Designing a small binder for a Thalassotalea dienelactone hydrolase domain

This site posed a problem of mixed chemistry. Aromatic and aliphatic side chains lay among glutamines, histidines, arginines and acids, so a binder had to cover greasy surface without leaving polar groups stranded. The target was a dienelactone hydrolase domain-containing protein from Thalassotalea, possibly just one domain of it, and the binder was a helical miniprotein of 63 residues. All structures and binding outcomes here came from computer prediction, and none was measured in the lab.

The target sequence: MFNKHIVLSDIFGRTGALEKFVDALPFSSIIVDPYNGKKMTFADEQQAYQYFTEHVGLEAYTEKLHQVLLNTNYNVQLIGFSVGASIIWRISDRHYEGIIQNAFLFYGSQIRHSLDIEPTFTVNVICPIKERHFDITAFKLAITDKNKVNIIQSHYLHGFMNECSTNFDLEGYRKFKQFIVKYSTDPNIISGI

The starting binder: MPKMSEDYSNMVEDIGYLLPRIKGRLEEHVRKHGATFDKIMDFLRKNATEEELEDVKDYKANV

Modelled complex:
Amino acid sequence: MFNKHIVLSDIFGRTGALEKFVDALPFSSIIVDPYNGKKMTFADEQQAYQYFTEHVGLEAYTEKLHQVLLNTNYNVQLIGFSVGASIIWRISDRHYEGIIQNAFLFYGSQIRHSLDIEPTFTVNVICPIKERHFDITAFKLAITDKNKVNIIQSHYLHGFMNECSTNFDLEGYRKFKQFIVKYSTDPNIISGI
Amino acid sequence: MPKMSEDYSNMVEDIGYLLPRIKGRLEEHVRKHGATFDKIMDFLRKNATEEELEDVKDYKANV
């Protein structure tokens, strides 16, 4: 049974919606975000995207996760959303004394830029029904035969787990919360999702 | 030539995929002027159709 999680935010950072998601899980969890815990007041996606790319970026957010993991002395599961999923992928070929039991990577579109990474722990890649800015079929083919990768096709759009997103889907949200909870008690249930 | 961050390099690649009609012109603009968010968006405002600009708006939600 896996009782502890580290949750990696999207580019909006630590939000009330993300805190609500974490609080609904029966686990001891921490949130890692690009902005050192500061709650940002972005007006829209463009402002958040511009701020992230100008002031943080993939490399710095990846390094932040790396430092958190180096200082973690207990077994964890990782949960990442969007860019948060992508930085989990970016560190997944590294070794952290075996503390990372597995990970859930929700709609990590930036994973496609690091396809040669071979994960050392199990990653569950939850794919949205569509993405327009890259060939998602080619992406799935590129990672499907990797030893530690499970591809889980969802019927939902990018952002479906985020209550503040226009793409939020209550059915998908409940389904994948339940999946995380059940997987944490029995990792063999992946075939039932 | 100005160096381009990984994030802006990824942005140019993704917009080029999304907007194949103007991909070559975007890449040439970036080679000549570098890539920052404002420079990329200024290029798009001047060269993309309204339909193409809507597609870029949706893209920013999905990073």

In the starting model, the binder met the target with its first, third and fourth helices and its C-terminal tail. Each trial mutated the working design, meaning the best binder up to that point, and was compared with it. Mutations always refer to the binder.

Trial 1. According to the prediction, L19N+H33N made the binder better at holding the target. Neither position, one in a loop and one in the second helix, touched the target steadily before or after. The differences appeared elsewhere: the binder's D14 left the target's H133 to hydrogen-bond with its H113, and the binder's Y59 switched its hydrogen bond from the target's Y49 to Q110. The mutations may have subtly altered how the helices sat, though their effects could not be separated. Both entered the working design.

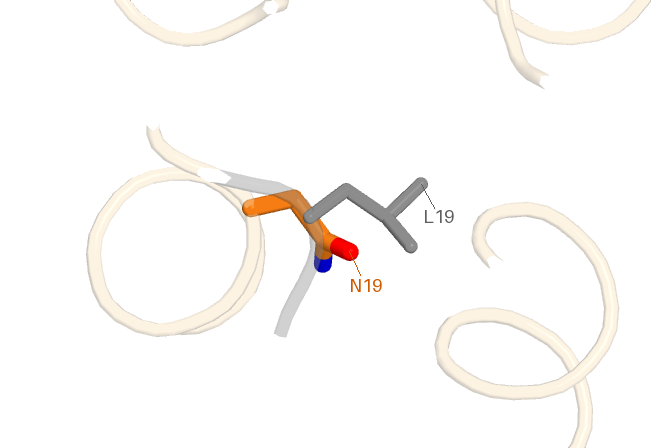
L19N, with no target residue near enough to draw; in the close-ups, the old side chain is gray, the new one orange and any target residues blue. These views use one predicted model apiece and draw its polar contacts as dashes; the description keeps to bonds found in a majority of the models.

Trial 2. For the E54I variant, computed binding was weaker than that of the working design. This position in the fourth helix had no steady target contact as either glutamate or isoleucine, so direct contacts did not explain the loss. The hydrogen bonds that the binder's D14 and Y59 had just acquired disappeared, which suggested an indirect effect on the fit. The glutamate stayed.

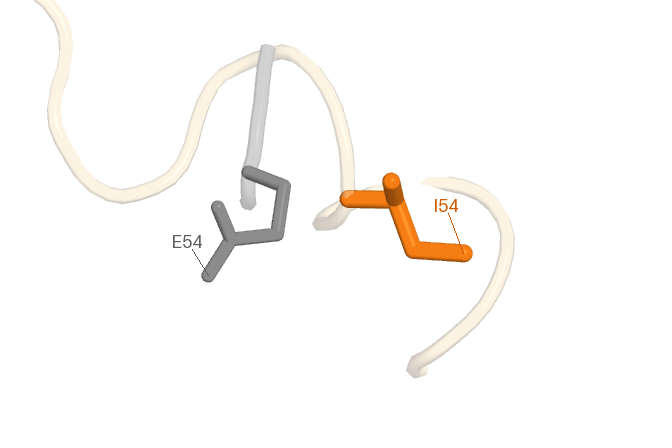
E54I, with the old binder laid onto the new pose and no target residue close enough to show.

Trial 3. The E13R+Y59D form was predicted to grip the target far less tightly. In the first helix, arginine kept the glutamate's contact with the target's H113 and added a hydrogen bond to it. In the fourth helix, Y59 had rested against the target's Y49 and H133 while hydrogen-bonding to its Q110; aspartate reached only H133, with which it formed a hydrogen bond. Trading a broad aromatic ring for a short, charged side chain was a plausible cause, although neither mutation was tested alone. Both were dropped.

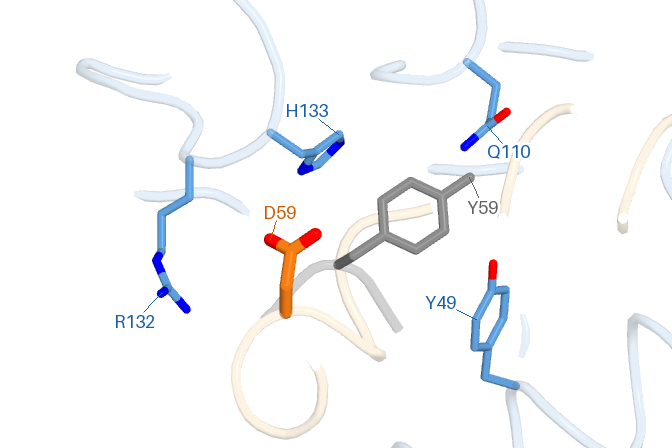
Y59D, shown with the target's Y49, Q110, R132 and H133.

Trial 4. E13A left the binder about as good at holding the target, by the prediction. The glutamate had leaned on the target's H113, while alanine made no steady contact, and nothing else at the interface changed. That contact therefore seemed to contribute little. With no gain, the working design kept E13.

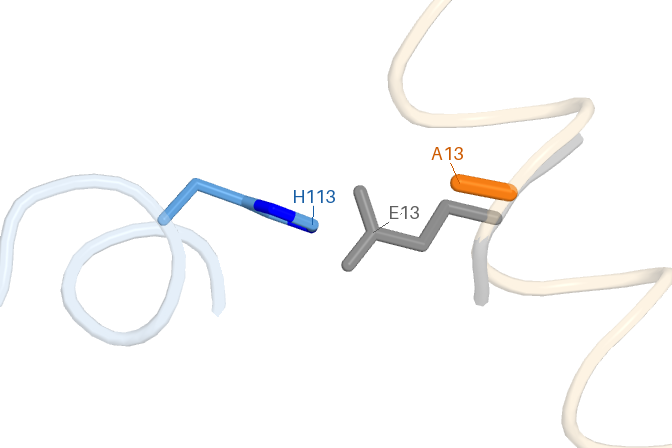
E13A beside the target's H113.

Trial 5. With A61V, modelled binding fell below that of the working design. Both alanine and valine, late in the fourth helix, lay against the target's E45, so the extra carbons found no new partner. Meanwhile the binder's Y59 lost its hydrogen bond to the target's Q110. Valine branches close to the backbone and suits a helix less well than alanine, which may have disturbed this end of the binder. A61 was retained.

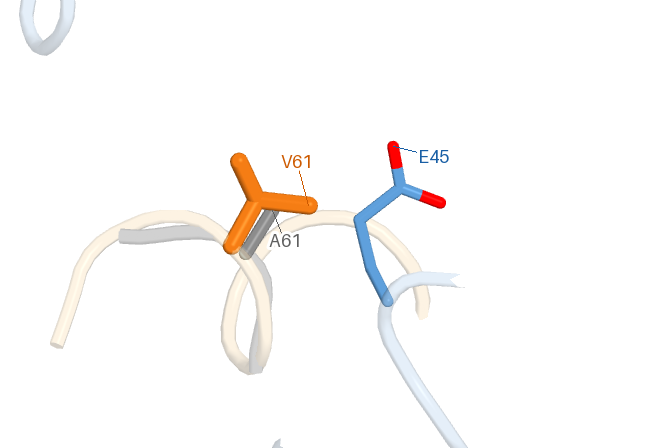
A61V next to the target's E45.

Trial 6. The M11I+F37S binder had a much looser predicted grip. In the first helix, isoleucine preserved the methionine's contact with the target's Y49 and also reached its T53. In the third helix, F37 had spread across the target's Q46, Y49 and Q50, whereas serine touched only Q50. The binder's N10 also lost its hydrogen bond to the target's Q110. Removing the ring probably left that helical face poorly covered, but the isoleucine may have shared the blame. Neither was kept.

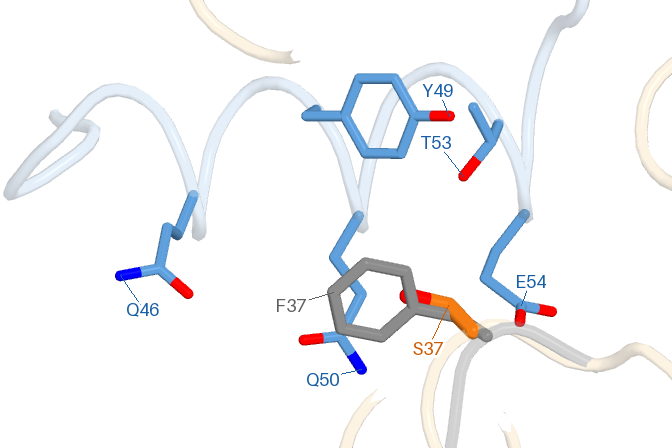
F37S with the target's Q46, Y49, Q50, T53 and E54.

Trial 7. The prediction had N10Q+A61I making the binder far worse at holding the target. N10, in the first helix, had hydrogen-bonded to the target's Q110 while lying against its H113. Glutamine stayed against H113 but lost the bond, as though an extra methylene had put the same amide out of register. Isoleucine at 61, like valine earlier, touched only the target's E45 and brought a branch near the backbone. Either mutation could have hurt, and both were discarded.

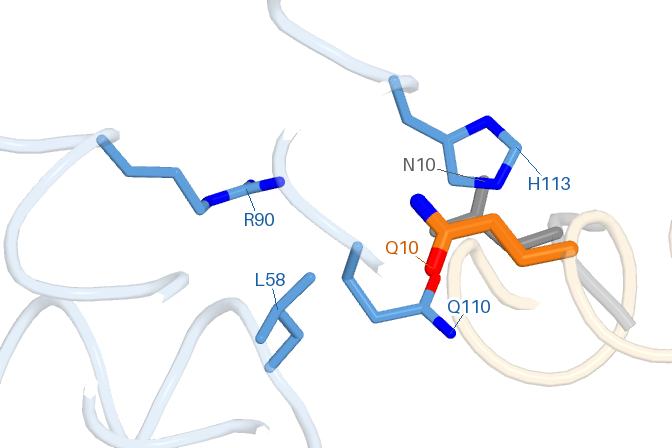
N10Q among the target's L58, R90, Q110 and H113.

Trial 8. For D55M+V63A, computed binding was much weaker than that of the working design. D55, in the fourth helix, had formed a salt bridge with the target's R132 and a backbone hydrogen bond with its H133; methionine held no steady contact at all. At the tail, V63 had nestled against the target's I11 and Y49, with a backbone hydrogen bond to its V83. Alanine kept Y49, lost I11, and bonded through its backbone to the target's S109 and Q110 instead. A charge pair and a hydrophobic contact went together, so their costs could not be told apart. The pair was rejected.

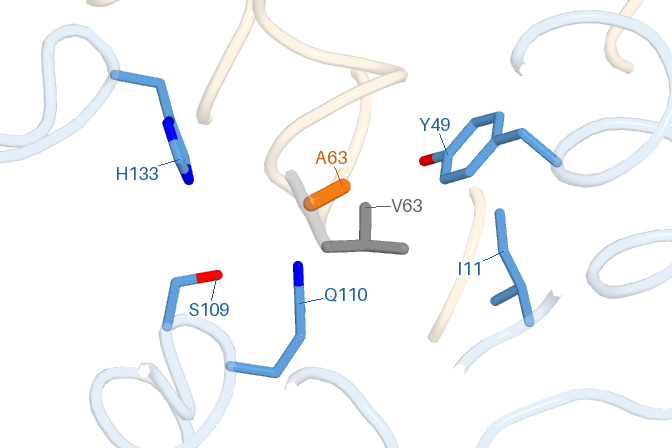
V63A with the target's I11, Y49, S109, Q110 and H133.

Trial 9. The V63W form was expected to grip the target far less tightly. Tryptophan kept the valine's contacts with the target's I11 and Y49 and extended to its F52, L58, V83 and Q110. But the backbone hydrogen bond to V83 vanished, the binder's E6 and D7 came away from the target's L58, and the binder's N10 lost its bond to Q110. The large ring apparently crowded the first helix out of position, so that one residue gained contacts at the expense of the others. Valine remained.

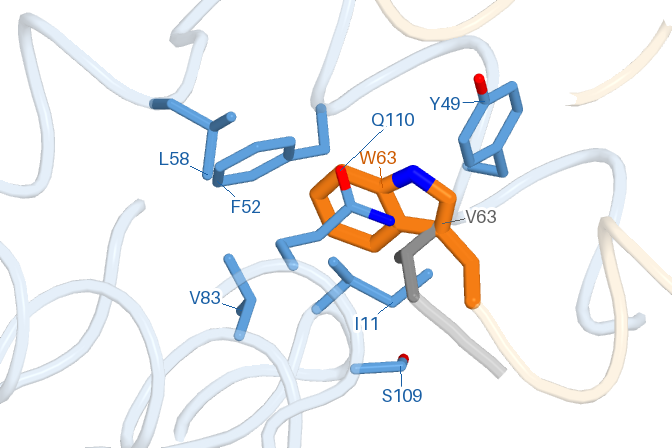
V63W surrounded by the target's I11, Y49, F52, L58, V83, S109 and Q110.

Trial 10. According to the prediction, D7M left the binder much worse at holding the target. D7, in the first helix, had sat against the target's T53, G57 and L58 and hydrogen-bonded to the backbone of L58. Methionine kept T53 and L58 and reached the target's Y49 and F52, but could not reproduce that bond. Along the same binder helix, Y8 and D14 lost their hydrogen bonds to the target's T53 and H113, respectively. The aspartate seemed to act as a polar anchor that extra hydrophobic contact could not replace, and it stayed.

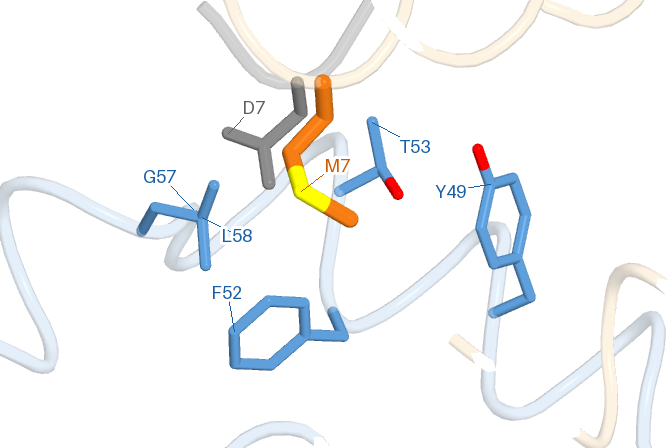
D7M with the target's Y49, F52, T53, G57 and L58.

Trial 11. For the V12I variant, modelled binding was stronger than that of the working design. Neither side chain at this first-helix position touched the target steadily, and the interface contacts were unchanged, so they offered no explanation. Isoleucine may have filled space within the binder better or steadied the helix. V12I was carried forward.

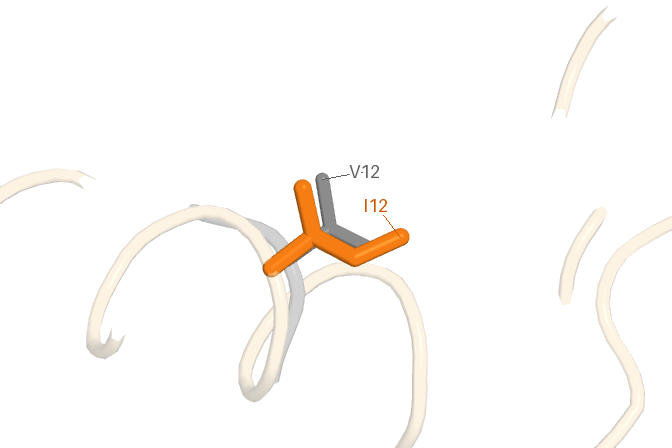
V12I, with no target residue close enough to be drawn.

Trial 12. The E13F+N62L binder was predicted to hold on far less tightly. Phenylalanine simply took over the glutamate's contact with the target's H113. In the tail, N62 had lain against the target's H158, with backbone hydrogen bonds to its S109 and H158. Leucine moved over to the target's Y49 and H133, its backbone now bonding to Q110. Nearby, the binder's Y59 lost its hold on the target's Q110 and H133, and the binder's D58 came close to the like-charged E45 of the target. This rearrangement pointed toward N62L, though phenylalanine was never tested alone. Both were set aside.

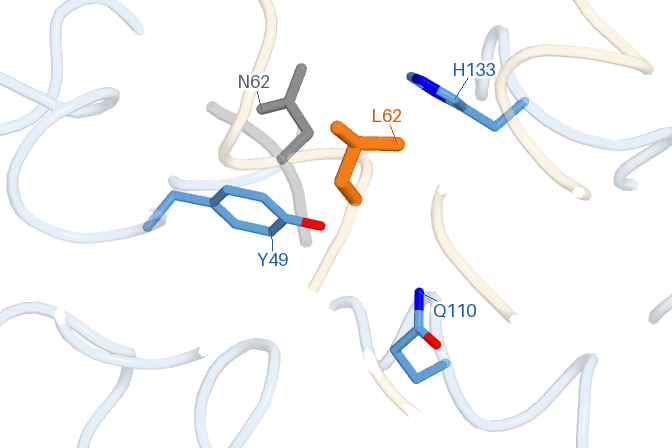
N62L with the target's Y49, Q110 and H133, the old binder laid onto the new pose.

Trial 13. H29F+K60M made the binder better at holding the target, in the prediction. Position 29, in the second helix, had no steady target contact either way. In the fourth helix, methionine gave up the lysine's hydrogen bond to the target's Q46 but still rested on Q46 and Y49. The binder's D14 and Y17 also gained contact with the target's R112 and D135, respectively. Methionine may have covered its patch without the cost of partly burying a charge, or phenylalanine may have firmed up the fold. Both joined the working design.

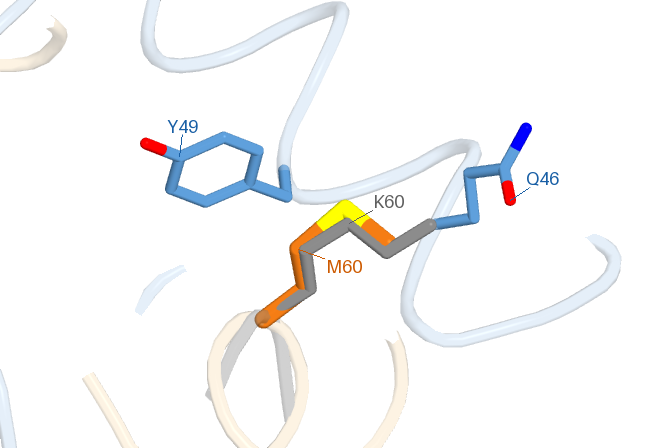
K60M against the target's Q46 and Y49.

Trial 14. With Y17E+D58L, computed binding was on par with that of the working design. Y17, in the first helix, had lain along the target's H133, F134 and D135; glutamate gave these up for a salt bridge with the target's R112. In the fourth helix, leucine still touched the target's R132 but lost the aspartate's salt bridge to it and its contact with H133. The new charge pair may have offset the losses, or neither position may have mattered much. The working design was left unchanged.

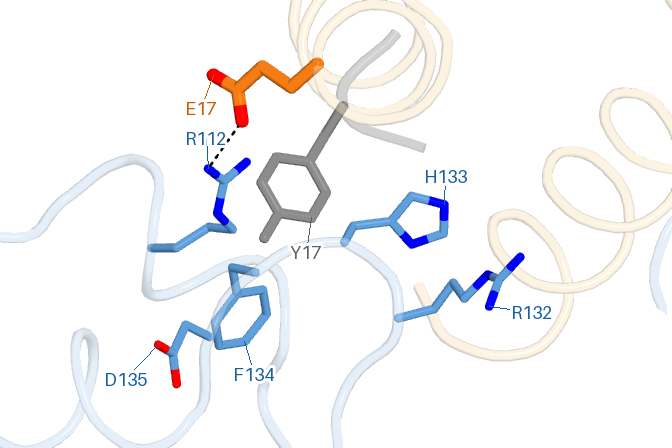
Y17E with the target's R112, R132, H133, F134 and D135.

Trial 15. The N10H+E13A form had a weaker predicted grip. Histidine, like glutamine before it, stayed against the target's H113 but lost the asparagine's hydrogen bond to Q110. Alanine at 13 again made no steady contact, and the binder's E6 and D7 slipped off the target's L58. Since E13A alone had made little difference in an earlier working design, N10H was the likelier cause. Neither was adopted.

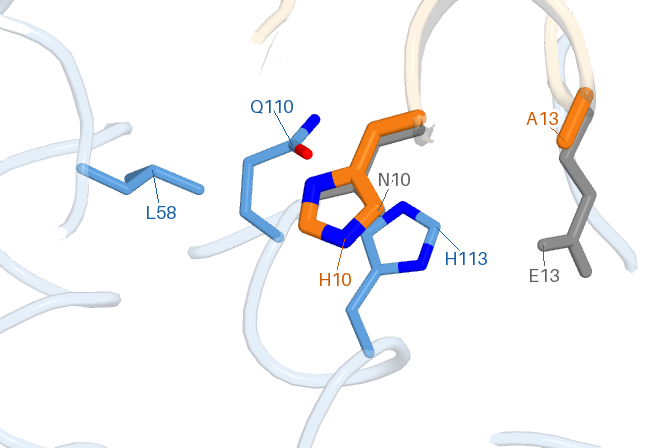
N10H+E13A with the target's L58, Q110 and H113.

The best design overall was the one from trial 13, carrying V12I+L19N+H29F+H33N+K60M. It was predicted to bind far better than the starting binder, and its interface was modelled with confidence. Of its mutated positions, only 60 touched the target steadily.

The final binder: MPKMSEDYSNMIEDIGYLNPRIKGRLEEFVRKNGATFDKIMDFLRKNATEEELEDVKDYMANV

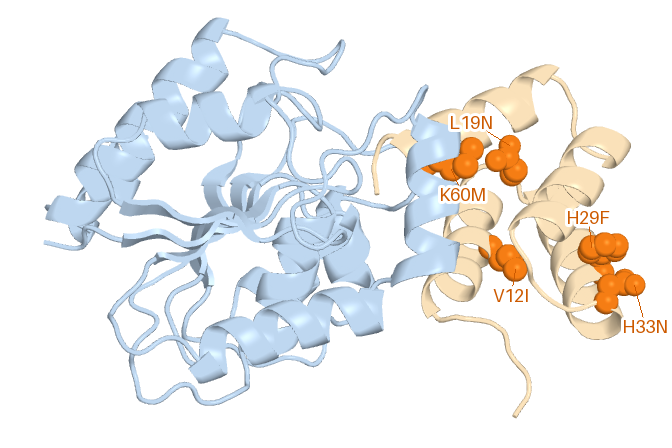
The whole final complex, with the target in pale blue, the binder in pale orange and the side chains that differ from the start as orange spheres.

What, then, did this target want? Along the binder's first helix, the predictions favored short polar side chains placed precisely: D7 at the backbone of the target's L58, and N10 at its Q110. The binder's D14, paired with the target's R112 and H113, and D55, paired with its R132, completed that polar arrangement, though neither was tested alone. Around the target's Y49, the favored design offered aromatic rings at binder positions 37 and 59 and methionine at 60, with the caveat that the evidence for each came from paired mutations. The binder's end did best with compact residues: A61, N62 and V63.

The predictions tolerated alanine at binder position 13 and a joint change at 17 and 58, and they rewarded some mutations away from the interface, though not E54I. They argued against branching at 61, a bulky ring at 63, and giving up the hydrogen bonds at 7 or 10 for a larger side chain. Touching more of the target did not improve predicted binding when it displaced the polar contacts already there.